Fitting a Minibinder to a DtxR-Type Domain

How does a small protein hold on to a helical surface where oily side chains lie beside charged ones? Burying hydrocarbon is favorable, but taking water away from a charge is costly. That is the problem posed by this site on an HTH dtxR-type domain-containing protein from Thermoprotei, and our binder approaches it with two helices in 64 residues. Every structure and binding outcome here comes from computation, not experiment.

Target sequence: MGVKVTKGERKYLTYLYEVEAYGGKRIGTTKIAKALNVSPPTAVEALQKLHNKGLVDFVKRKGVRLTGEGVRIVRRILRKHRILEILFFNSTRLPLEEICQCIEKIDVEIDDKLVDKIYVNLGMPKFCPHGKEIPQW

Starting binder: SIYSILKRFRRYFQEQIKKLYRRFKKGKITKKEYKRERKRLIIEFLKELLELVAILEEEEEEKQ

Trial 1. Q: Is binding preserved with L to D at position 46? A: No, predicted binding falls sharply. L46, on the binder's second helix, lies against the target's F88 and I106, and the aspartate variant has no reliable placement. A charge probably cannot pay for losing its water among such oily neighbors. We keep the starting design.

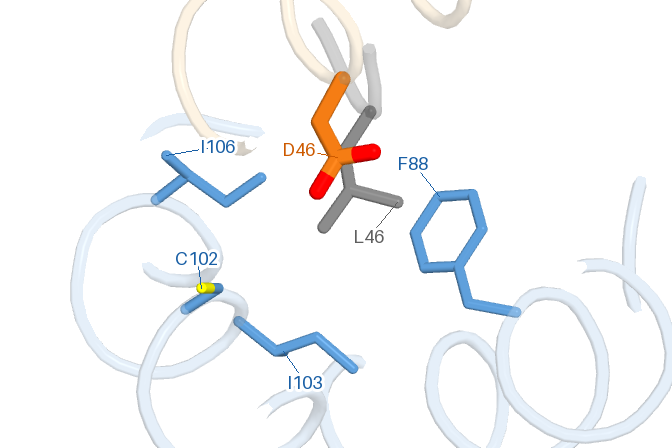
L46D laid onto the earlier pose, with the old side chain gray, the new one orange, and target F88, C102, I103 and I106 blue. Here and below, any dashes link polar atoms that lie close in one sampled model; the text counts only contacts that most of the models share.

Trial 2. Q: What does I to K at position 42 do to affinity? A: It greatly reduces predicted affinity. One turn from position 46, isoleucine covers the target's L94, E98 and C102. Lysine might seem a partner for E98, yet no convincing complex forms, suggesting that nonpolar cover matters more here. Isoleucine stays.

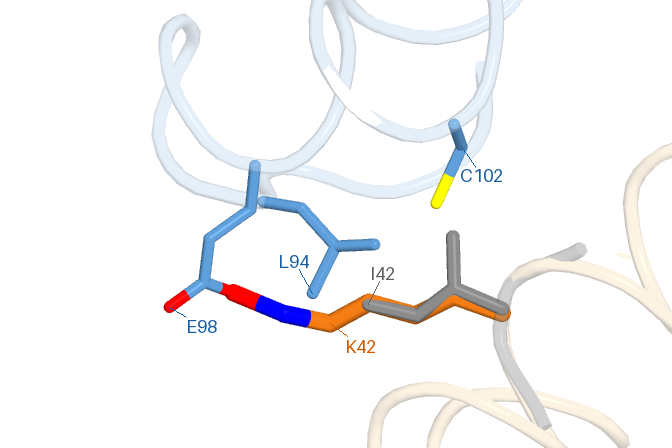
I42K beside target L94, E98 and C102.

Trial 3. Q: A quick check on I to Y at position 43: gain, loss, or wash? A: A predicted wash. Tyrosine keeps this second-helix position's contacts with the target's C102 and K105 and adds I106. There appears to be room for a ring but no reward for one, so it is not adopted.

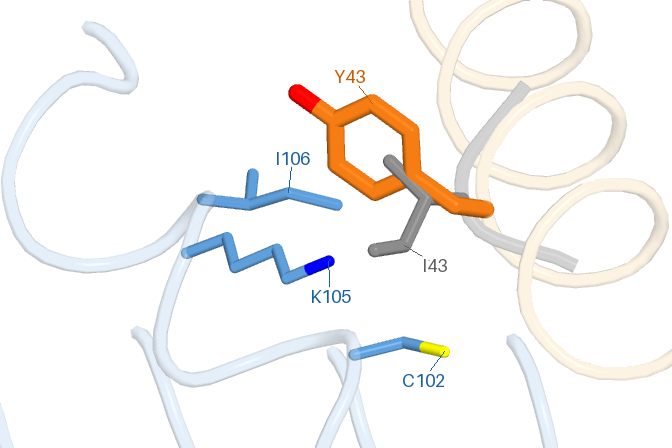
I43Y beside target C102, K105 and I106.

Trial 4. Q: Should we take R to H at position 10, I to R at positions 42 and 43, and L to F at position 50 together? A: No, they are predicted to undermine binding, and the pose becomes uncertain. Originally, R10 on the first helix hydrogen-bonds to the backbone of target S91, the isoleucines flank target C102, and L50 meets target F88 and I110. Trial 2 makes a positive charge at position 42 suspect, but four simultaneous mutations prevent us from assigning blame.

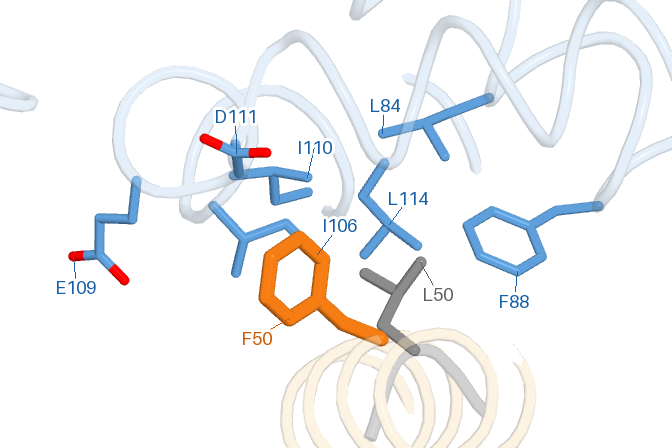
L50F laid onto the earlier pose, with target residues including L84, F88 and I110.

Trial 5. Q: Is Y to R at position 3 likely to harm binding? A: No, it is predicted to be neutral. Y3, early in the first helix, only grazes the target's L122, so little is lost when arginine finds no lasting partner. Elsewhere, binder L50 picks up target L84. Tyrosine stays.

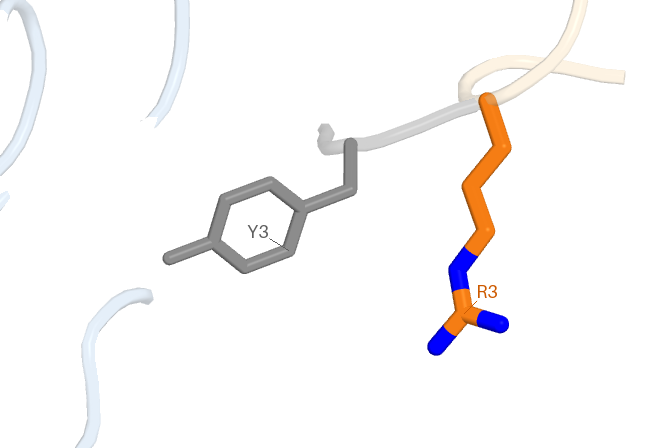
Y3R with the old binder laid onto the new pose and no target residue near enough to draw.

Trial 6. Q: Does binding survive Y to W at position 3? A: Yes, predicted binding is essentially unchanged. The larger ring does rest on target L122, and binder L50 again reaches target L84. With tyrosine, arginine and tryptophan faring alike, this position looks peripheral, and we leave it alone.

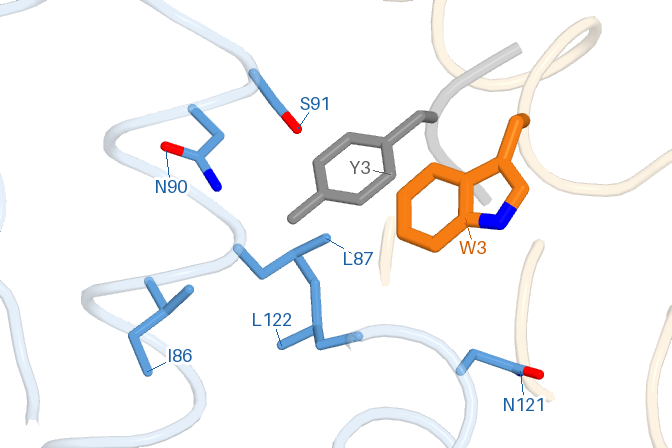
Y3W with nearby target residues including L87, N121 and L122.

Trial 7. Q: How does L to M at position 46 affect affinity? A: It raises predicted affinity. Methionine retains leucine's contacts with target F88 and I106 and also reaches I99, C102 and I103. Its longer, flexible chain probably fills this hollow more completely while staying nonpolar, which aspartate could not do. This becomes the best design so far.

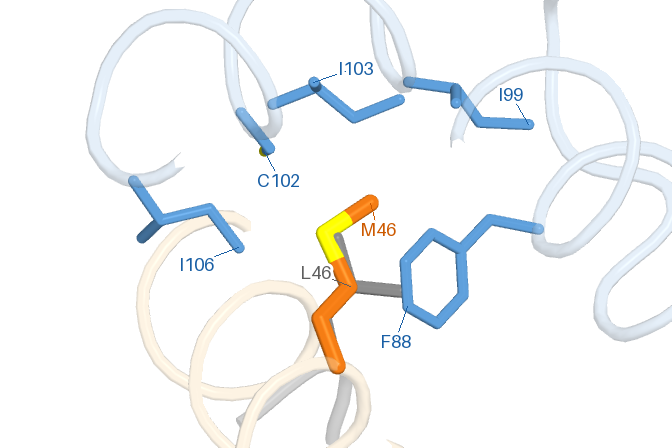
L46M among target F88, I99, C102, I103 and I106.

Trial 8. Q: Take K to R at position 39, L to P at position 50, E to R at position 57 and E to D at position 61: gain, loss, or wash? A: A large predicted loss, with no dependable pose. All four lie on the second helix. Beforehand, K39 sits near the target's like-charged K105, L50 touches target L84, F88 and I110, E57 meets target K117 and hydrogen-bonds to N121, and E61 forms a salt bridge with K117. Proline may disrupt the helix and R57 may repel K117, but neither is tested alone. All four are dropped.

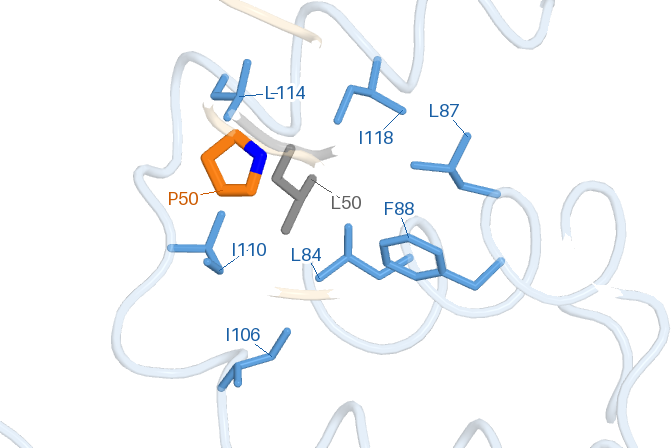
L50P laid onto the earlier pose, with target residues including L84, F88 and I110.

Trial 9. Q: Should K to Q at position 39 go forward? A: Yes, it is predicted to boost binding. Lysine holds a positive charge close to the target's K105, whereas neutral glutamine hydrogen-bonds to K105 and lies against both it and C102. Trading repulsion for a polar partnership plausibly explains the gain. Q39 joins M46 in the best design so far.

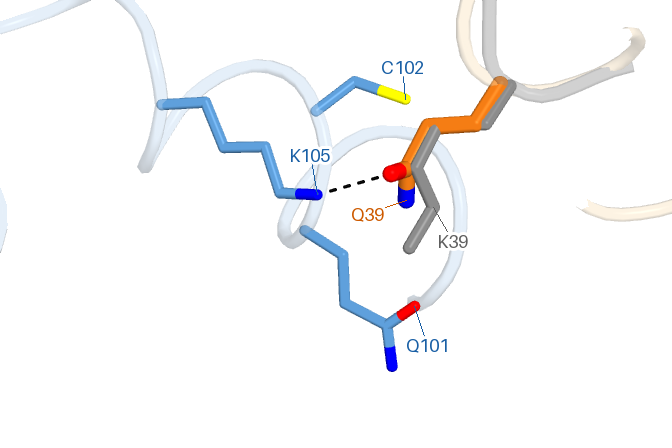
K39Q beside target Q101, C102 and K105.

Trial 10. Q: Is I to R at position 2 likely to hurt? A: No, the predicted effect is neutral. At the start of the first helix, isoleucine touches the target's L87, I118 and N121, while arginine holds no consistent contact. The lost contacts do not explain the even result, unless they contribute little. We retain isoleucine.

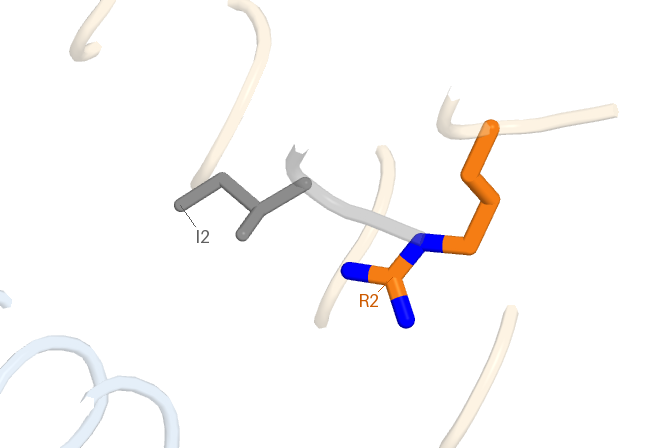
I2R with the old binder laid onto the new pose and no target residue within drawing range.

Trial 11. Q: Is binding preserved with L to F at position 49? A: Preserved and improved, the prediction says. In the best design so far, this second-helix leucine contacts only F88 on the target. Phenylalanine spans both L87 and F88, probably covering more nonpolar surface. F49 is carried forward.

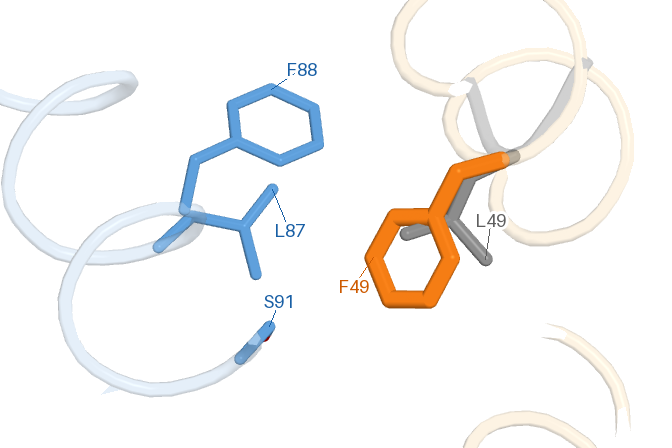
L49F beside target L87, F88 and S91.

Trial 12. Q: What happens to affinity with L to M at position 6, F to V at positions 13 and 49, and E to F at position 57? A: Predicted affinity rises, and all four enter the best design so far. On the first helix, M6 reaches target L87, F88 and S91, where leucine had no stable contact, while V13 gives up target L94. On the second, V49 keeps F88 but releases L87, and F57 trades a hydrogen bond to target N121 for packing against L114, K117 and I118. Binder F9 also replaces binder F45 against target F88 and T92, and binder R10 comes near the like-charged target R93. Perhaps M6 supplies the cover that F49 gave, but no single mutation can be credited.

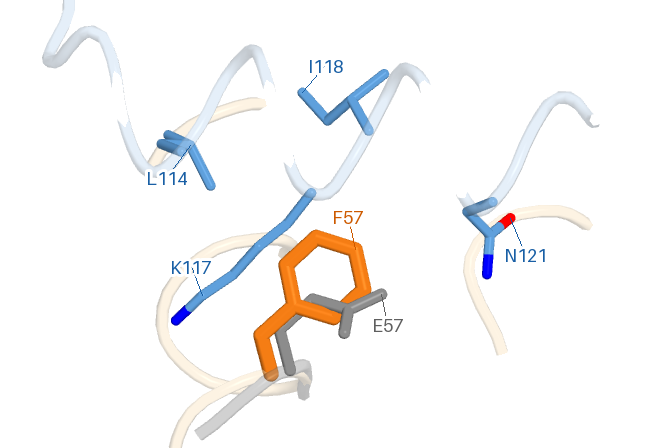
E57F beside target L114, K117, I118 and N121.

Trial 13. Q: Gain, loss, or wash for I to L at position 2? A: A wash, as modelled. Isoleucine now touches only the target's N121, and leucine adds L87. As with arginine, changing this end of the helix seems to matter little, so I2 remains.

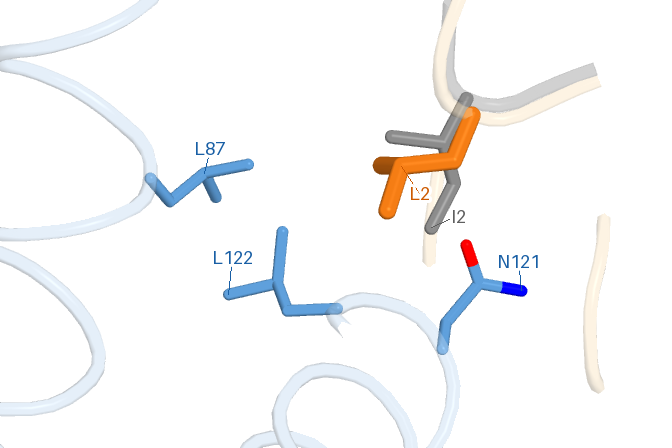
I2L beside target L87, N121 and L122.

Trial 14. Q: Should we adopt R to H at position 10 on its own? A: It is optional, since predicted binding is unaffected. Arginine lies on the target's S91 and T92, close to the positive R93. Histidine contacts T92 and R93 and hydrogen-bonds to the R93 backbone. Meanwhile, binder F45 takes F88 and T92 back from F9, so gains and losses may cancel. R10 stays.

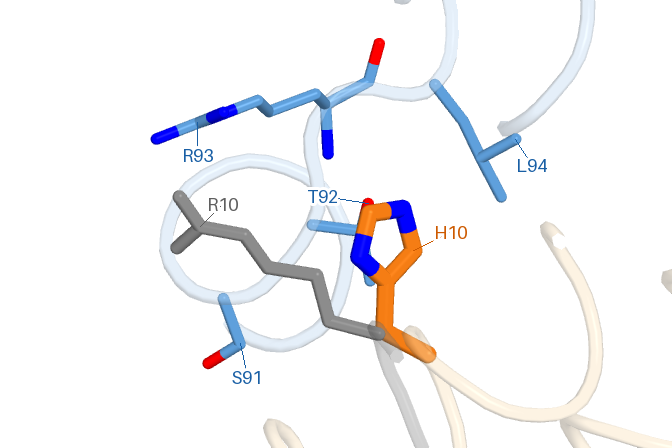
R10H beside target S91, T92, R93 and L94.

Trial 15. Q: Is K to R at position 47 likely to be harmful? A: No, it is expected to be neutral. On the second helix, lysine leans on the target's I106, while arginine instead forms a salt bridge with E109. Water competes for both charges, so the pair may be worth no more than the packing it replaces. We keep lysine.

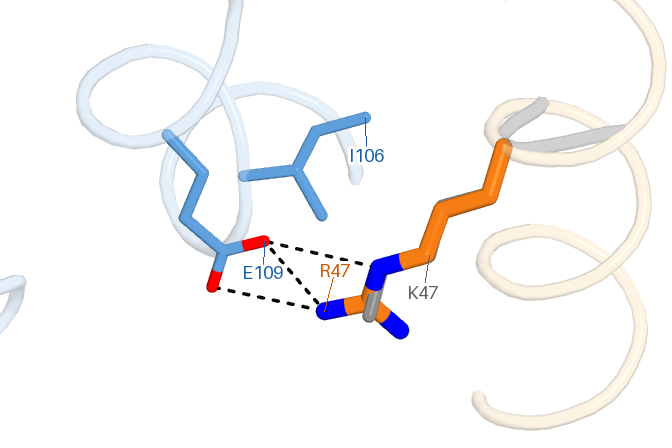
K47R beside target I106 and E109.

Trial 16. Q: Does binding hold with I to E at position 55? A: Yes, in the prediction it is essentially preserved. Neither side chain at this second-helix position keeps in touch with the target, which probably explains why a charge is tolerated here. The mutation is set aside.

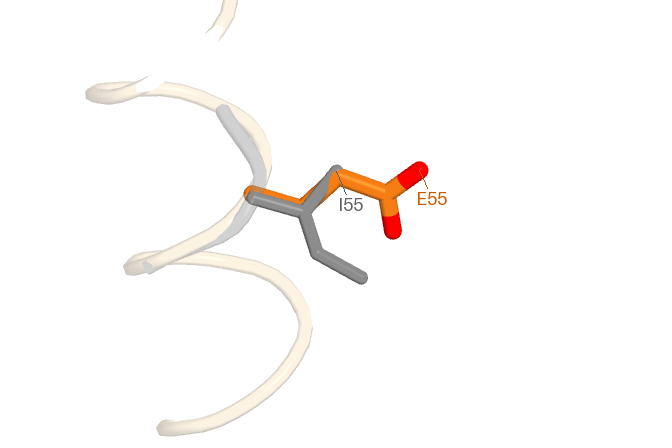
I55E, with no target residue close enough to be shown.

Trial 17. Q: What does V to F at position 53 do to affinity? A: It leaves predicted affinity about the same. This second-helix valine meets the target's I118. Phenylalanine adds L87, and binder F57 gains target N121, but these extra contacts do not account for the unchanged outcome. Valine stays.

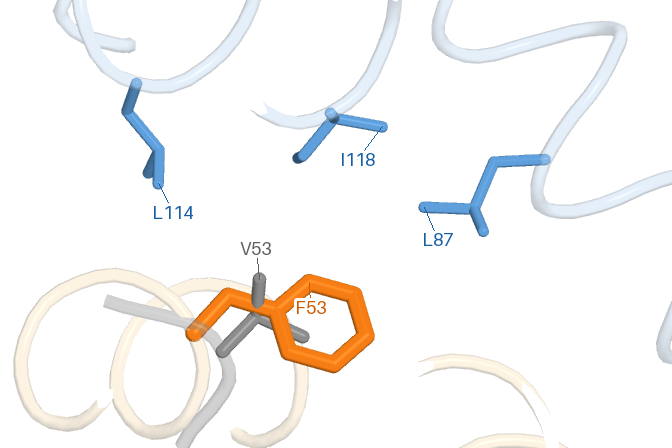
V53F beside target L87, L114 and I118.

The best design overall comes from trial 12, with a confidently modelled interface and far better predicted binding than the start. It carries M6, V13, Q39, M46, V49 and F57.

Final binder: SIYSIMKRFRRYVQEQIKKLYRRFKKGKITKKEYKRERQRLIIEFMKEVLELVAILFEEEEEKQ

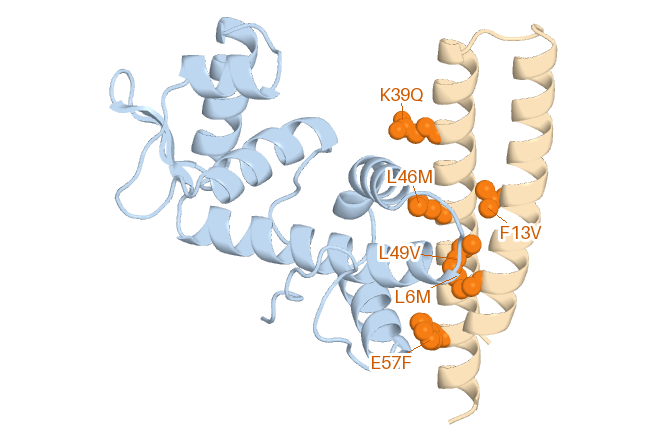
The final complex, with the target pale blue, the binder pale orange, and side chains that differ from the start as orange spheres.

So what does this target want? The predictions favor a nonpolar stripe along the binder's second helix: isoleucine at position 42 over target L94, E98 and C102, flexible methionine at 46 between F88, I99 and I103, and leucine at 50 against L84, F88 and I110. Around target L87 and F88, they favor hydrophobic cover, from either F49 or, within a group of mutations, M6 with V49. That group also places an aromatic ring at 57 against target L114 and I118.

At the margins, the predictions favor neutral, polar glutamine at 39 beside target K105, and the final model pairs binder R38 with target E98 and binder E61 with target K117. Positions 2, 3 and 55 appear tolerant, and larger rings at 43 or 53 bring no clear benefit. Above all, the predictions argue against charges at 42 and 46 and, less certainly, against proline in the helix that carries them.